User: The target is 5-hydroxyisourate hydrolase from Actinomycetota: MPTLSTHVLDAALGRPAPGLAVTLTGPDGAEVATATTDDDGRFRFADPVGLGVHELRFATGAWFAAQDRDTFFPHVALAFEVTDAQPHFHVALLLSPFAYTTYRGS

The starting design is a 65-residue minibinder: GKFKKMELKMVEAIPVIKNGKKKIYALEMSIDIEAPESQEEEAVMEAVKFEAKVAKKVVEELEKQ

Modelled complex:
Amino acid sequence: MPTLSTHVLDAALGRPAPGLAVTLTGPDGAEVATATTDDDGRFRFADPVGLGVHELRFATGAWFAAQDRDTFFPHVALAFEVTDAQPHFHVALLLSPFAYTTYRGS
Amino acid sequence: GKFKKMELKMVEAIPVIKNGKKKIYALEMSIDIEAPESQEEEAVMEAVKFEAKVAKKVVEELEKQ
Repeated sequence: MPTLSTHVLDAALGRPAPGLAVTLTGPDGAEVATATTDDDGRFRFADPVGLGVHELRFATGAWFAAQDRDTFFPHVALAFEVTDAQPHFHVALLLSPFAYTTYRGS
Repeated sequence: GKFKKMELKMVEAIPVIKNGKKKIYALEMSIDIEAPESQEEEAVMEAVKFEAKVAKKVVEELEKQ
């Protein structure tokens, strides 16, 4: 079963985004796990994930608010399909107050 | 090297001032790309640059209205 990790960078300030809450939702719409990014803006989910469509929800609105920074986005949500074609999935988020880029690959 | 598939989503909030009024548009672009593993970062940056060019064109057109 595949594993999952994420990495969040504060692209506006050129640094990692630590302390950012992340929620993983599984194919049936149930919450599978919660996470908080570490000092390097990273998190690796300890348990393998199931197959099917998942969603990562990044609590970016709250993260910016804790820093007294405005943002356009209340959160960032990314849907993606987990298959057994890869042993590990990595989702990256380049985060700014009024823009973001997310991608996944090896 | 082997090729990797990357799915990118880029979203930008664009303020536009027209006739003394300010509106904020959300531009969203999703791109699926494939690149050799050794060129993944370069391919991502090319997509980001392309999105920036598209956003600039959108702003130009909105300001003409």

Where do they meet?

Advisor: The binder's first strand pairs with the target's chain through backbone hydrogen bonds to F98, Y100 and T102. Its second strand rests on target F72, and its helix on T101 and Y103. All structures and binding effects here are computed, not measured.

User: Binder K9 makes the backbone bond to target T102, while E40, in the helix, has no stable contact. How would you describe the impact of K9L with E40S?

Advisor: Negative, most likely. The variant has no reliable predicted pose, so contacts cannot show which change is responsible.

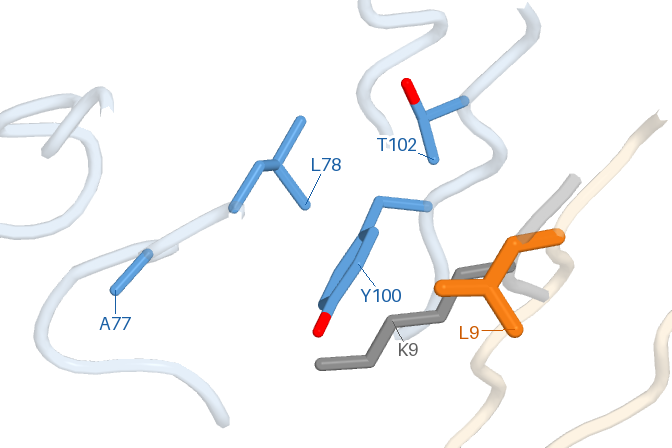
K9L near target Y100 and T102, with the old side chain gray, the new one orange and target residues blue. Only one of the repeated predictions is pictured each time, with dashes for its possible hydrogen bonds; the text goes by what most predictions agree on, which may be fewer bonds.

User: Binder M10, next along the strand, lies against target T101. Does K9E with M10F retain, exceed or fall short of the starting design's binding?

Advisor: It is predicted to fall short, with no dependable pose. Either the reversed charge or the bulky ring might disturb strand pairing.

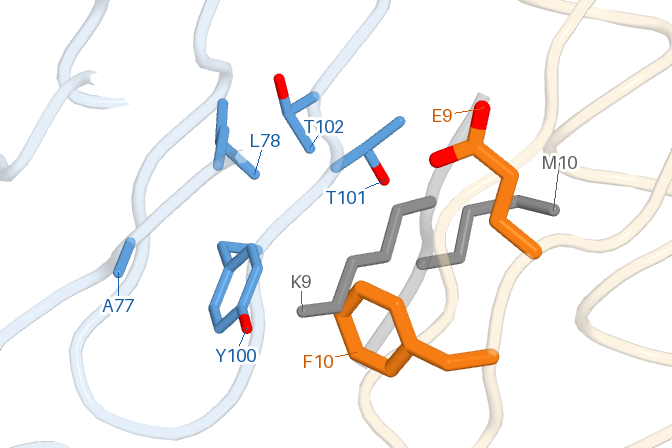
K9E and M10F overlaid on the earlier pose, near target Y100, T101 and T102.

User: Binder M6, in the first strand, grazes target R104 and G105. Would binding suffer with M6L?

Advisor: Yes, it is expected to suffer. The binder cannot be placed with confidence, which such light contacts do little to explain.

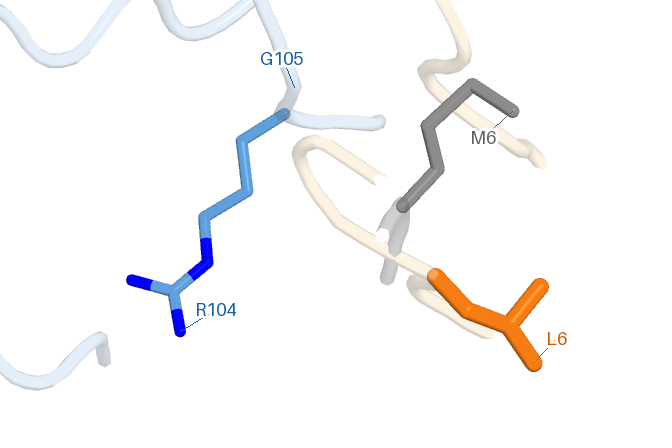
M6L overlaid on the earlier pose, beside target R104 and G105.

User: Evaluate K9H alone, at the position bonded to target T102.

Advisor: Predicted affinity increases, making this the best design so far. H9 keeps the backbone bond and also packs against T102. Its compact ring may fit there better than a flexible lysine.

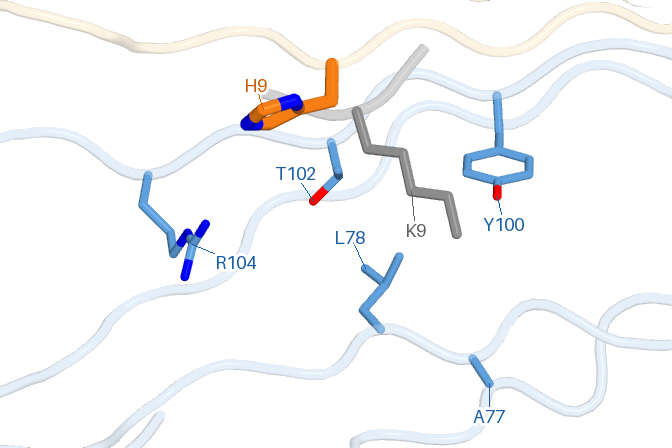
K9H near target Y100, T102 and R104.

User: Binder H9 now leans on target T102, and L27, in the second strand, has no lasting contact. What is the expected affinity change for H9R with L27M?

Advisor: A large decrease, with no reliable pose. Losing the ring's packing could contribute, though L27M may matter too.

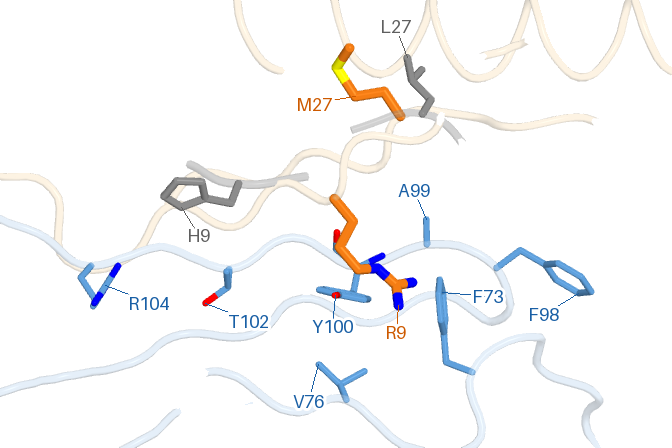
H9R and L27M overlaid on the earlier pose, with target F73, Y100 and T102.

User: How would you describe the impact of H9K with M10H, where the binder touches target T102 and T101?

Advisor: Strongly negative, most likely, and the pose is again uncertain. This step undoes K9H, but lysine allows a pose in the starting design, so the more polar ring at position 10 probably adds to the damage.

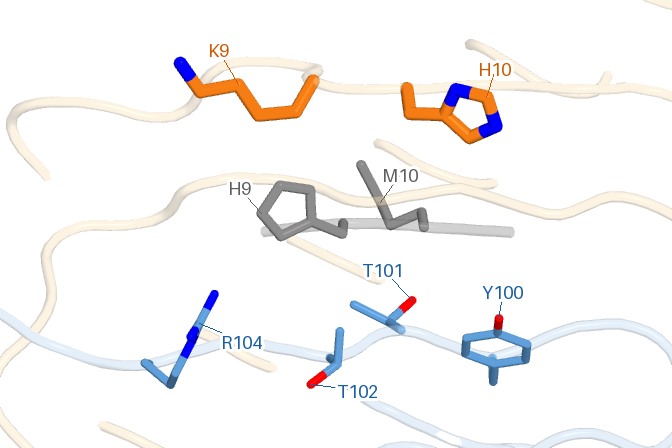
H9K and M10H overlaid on the earlier pose, near target T101 and T102.

User: Binder A13 touches target F72 and bonds to the F98 backbone, while helix residue E41 has no stable contact. How does A13L with E41V compare with the best design so far?

Advisor: Its predicted binding falls short. L13 adds target F73, V41 meets target L9, and binder E40 and M45 reach target Y103 and A11. However, binder K5 loses a backbone bond to target S106, so the extra packing may come at the cost of strand pairing.

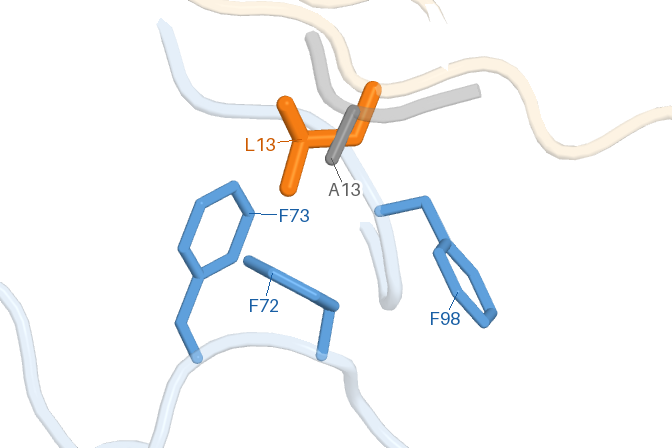
A13L among target F72, F73 and F98.

User: Binder E12, in the first strand, rests on target A99. Would binding suffer with E12M?

Advisor: No, it is predicted to improve, and E12M is carried forward. M12 still contacts A99, and binder E40 and M45 gain packing with target Y103 and A11, although H9 loses its packing on target T102. An uncharged side chain plausibly suits alanine's methyl group better than a carboxylate does.

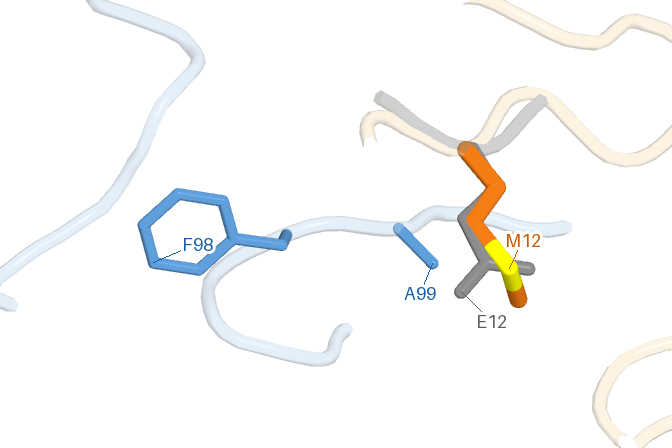
E12M beside target F98 and A99.

User: Binder A13 sits by target F72 and F98, and E41 now brushes target H7, L9 and R42. Evaluate A13L with E41D.

Advisor: Computed affinity decreases. L13 again adds target F73, D41 packs against target L9, and binder K4 bonds to target S106. These gains do not explain the loss, but both steps containing A13L fare worse, so leucine may be too large.

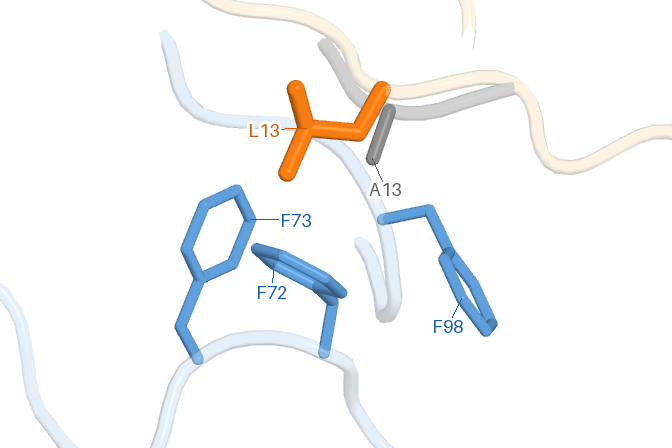
A13L with target F72, F73 and F98.

User: Binder E7, in the first strand, skims target T102, Y103 and R104. What affinity change is expected for E7W?

Advisor: None to speak of, so E7 stays. W7 forms a backbone bond with R104, but binder E40 loses its hydrogen bond and packing with Y103, perhaps cancelling the gain.

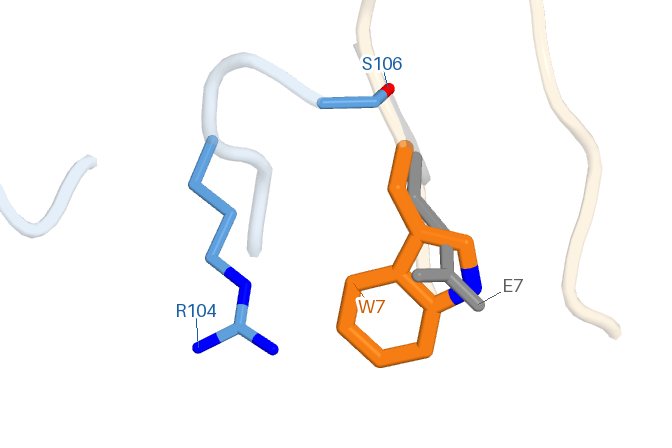
E7W near target R104 and S106.

User: What is the impact of E41D alone, given E41's faint contact with target H7, L9 and R42?

Advisor: Negligible, most likely, and it is not kept. D41 only grazes target Y103. That points to A13L as the main liability when the two are combined.

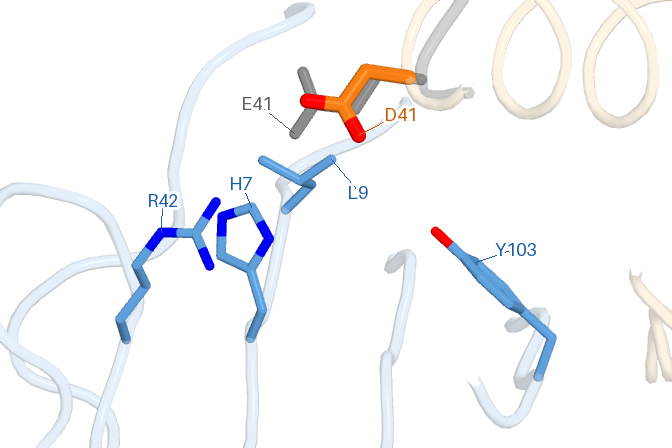
E41D with target H7, L9, R42 and Y103.

User: Binder L8, in the first strand, packs against target T101 and Y103. Does L8K retain, exceed or fall short of the current binding?

Advisor: It falls short in the prediction. K8 touches the same residues, but binder E40 loses its hydrogen bond to Y103. A charged amine probably suits this patch less well than leucine's hydrocarbon.

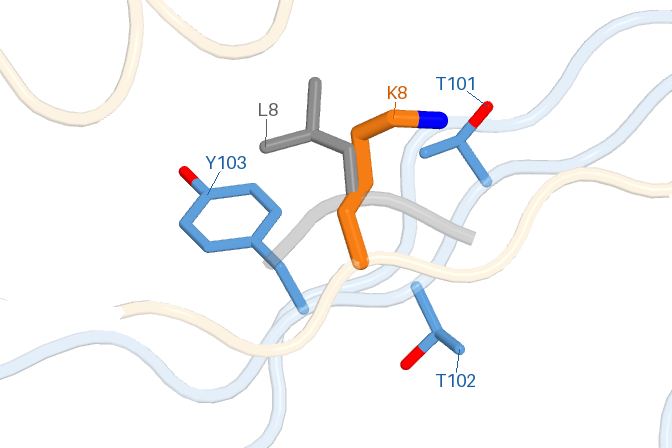
L8K beside target T101, T102 and Y103.

User: Further along that strand, binder P15 lies on target F98. Would binding suffer with P15Y?

Advisor: Yes, modelled binding suffers, even though Y15 reaches target F72 as well as F98. The contacts give no clear cause, but proline's small size or rigidity may matter.

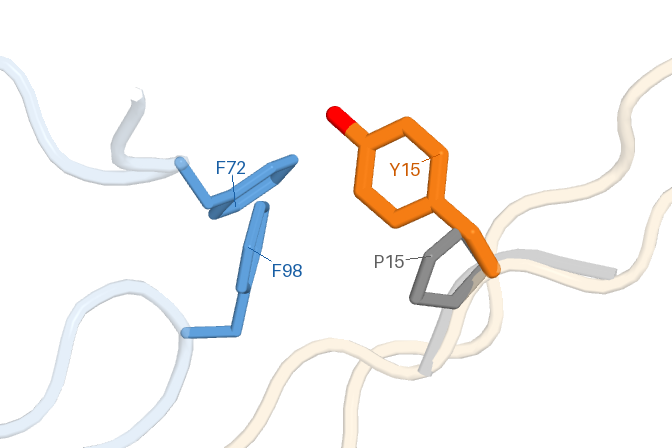
P15Y beside target F72 and F98.

User: Binder I17 and S30, in the first and second strands, have no steady hold on the target. Evaluate I17E with S30T.

Advisor: Predicted affinity increases, and both are kept. Neither new residue makes a stable contact either. Threonine favors strands and might steady the fold, but the two contributions cannot be separated.

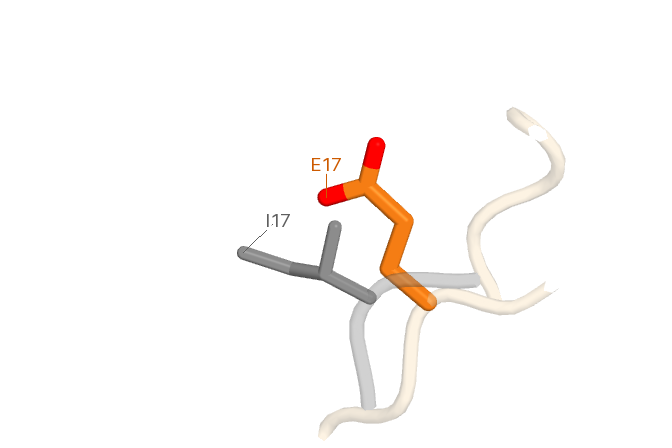
I17E, with no target residue close enough to draw.

User: Binder M10 now only brushes target Y100 and T101, and second-strand E28 has no stable contact. What affinity change is expected for M10H with E28Q?

Advisor: A large decrease, with no trustworthy pose. Every step replacing M10 loses the pose, which suggests that a flexible, nonpolar chain fits here better than a ring. Each includes a second change, however.

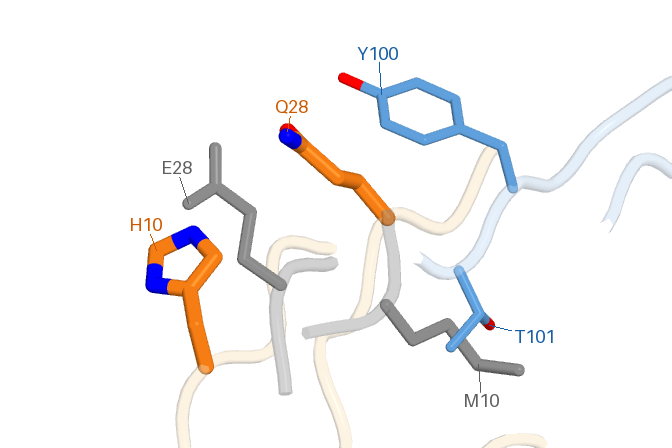
M10H and E28Q overlaid on the earlier pose, with target Y100 and T101.

User: Binder M6 now packs against target Y103, while helix residue A47 has no lasting contact. How would you describe the impact of M6L with A47K?

Advisor: Positive, most likely, and both are carried forward. L6 stays on Y103, binder M10 and M45 gain packing with target T101 and L9, and E40 bonds to target S106. Since M6L alone is unfavorable in the starting design, the gain may reflect A47K or leucine's altered surroundings.

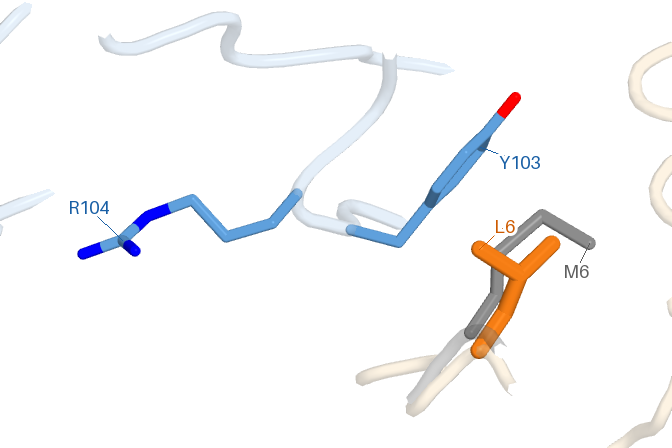
M6L beside target Y103 and R104.

User: Binder I24, in the second strand, rests on target F72. How does I24T compare with the best design so far?

Advisor: It retains the predicted binding, and I24 stays. T24 still touches F72, so a smaller branched side chain seems sufficient.

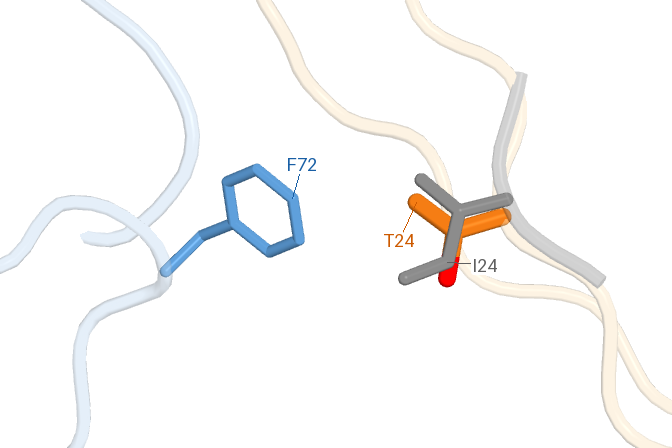
I24T beside target F72.

User: Binder M12 touches target A99. E41 now hydrogen-bonds to target H7, packs against L9 and forms a salt bridge with R42. Would binding suffer with M12E and E41D?

Advisor: Yes, it is expected to. E12 still touches A99, while D41 keeps L9 and R42 but bonds to target Y103 instead of H7. Reversing the favorable E12M is a likely cause, though shortening the now well-engaged E41 may also cost something.

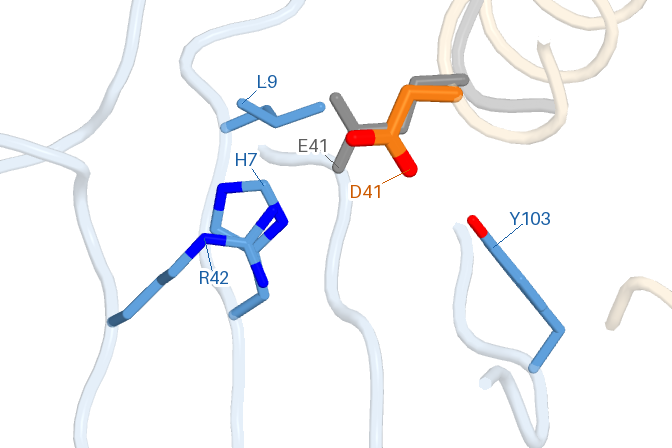
E41D among target H7, L9, R42 and Y103.

User: Binder F50, in the helix, makes no stable target contact. What is the expected affinity change for F50E?

Advisor: Essentially none, and F50 stays. E50 does not engage the target either, which probably explains the tolerance.

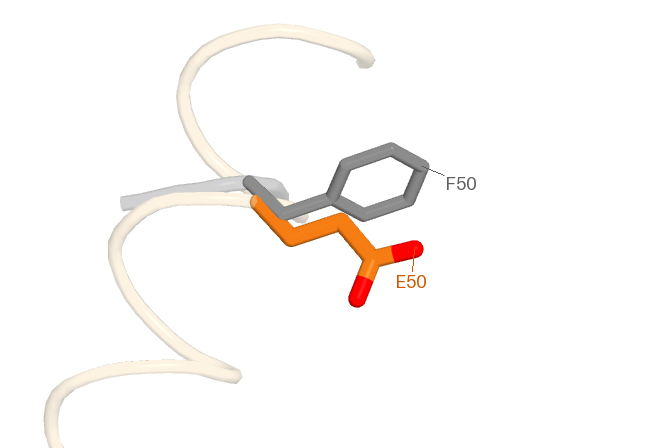
F50E, with no target residue near enough to draw.

User: Which design is best overall?

Advisor: The one carrying M6L, K9H, E12M, I17E, S30T and A47K. Its interface is confidently modelled, and it is predicted to bind far better than the start.

Its sequence is: GKFKKLELHMVMAIPVEKNGKKKIYALEMTIDIEAPESQEEEAVMEKVKFEAKVAKKVVEELEKQ

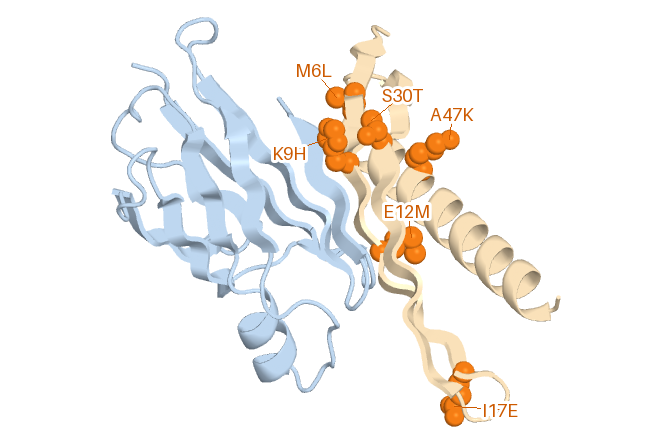
The final complex, with the target pale blue, the binder pale orange and side chains that differ from the start as orange spheres.

User: What does this target want from a binder?

Advisor: The predictions favor a strand whose positions 9, 11 and 13 bond to the backbone of target T102, Y100 and F98. They prefer histidine at 9 and mostly nonpolar neighbors: L8 on target Y103, M10 on T101, V11 on F73 and Y100, and M12 on A99. Compact A13 and P15 appear to suit the target's F72 and F98 rings.

In the modelled helix, nonpolar V44, M45 and V48 gather around target L94. Binder E40 hydrogen-bonds to target Y103 and S106, and E41 pairs with target H7 and R42.

The predictions argue against lysine at binder position 8, glutamate at 12, leucine at 13, tyrosine at 15 and, less certainly, rings at 10. Extra contacts from a larger side chain do not by themselves mean better predicted binding.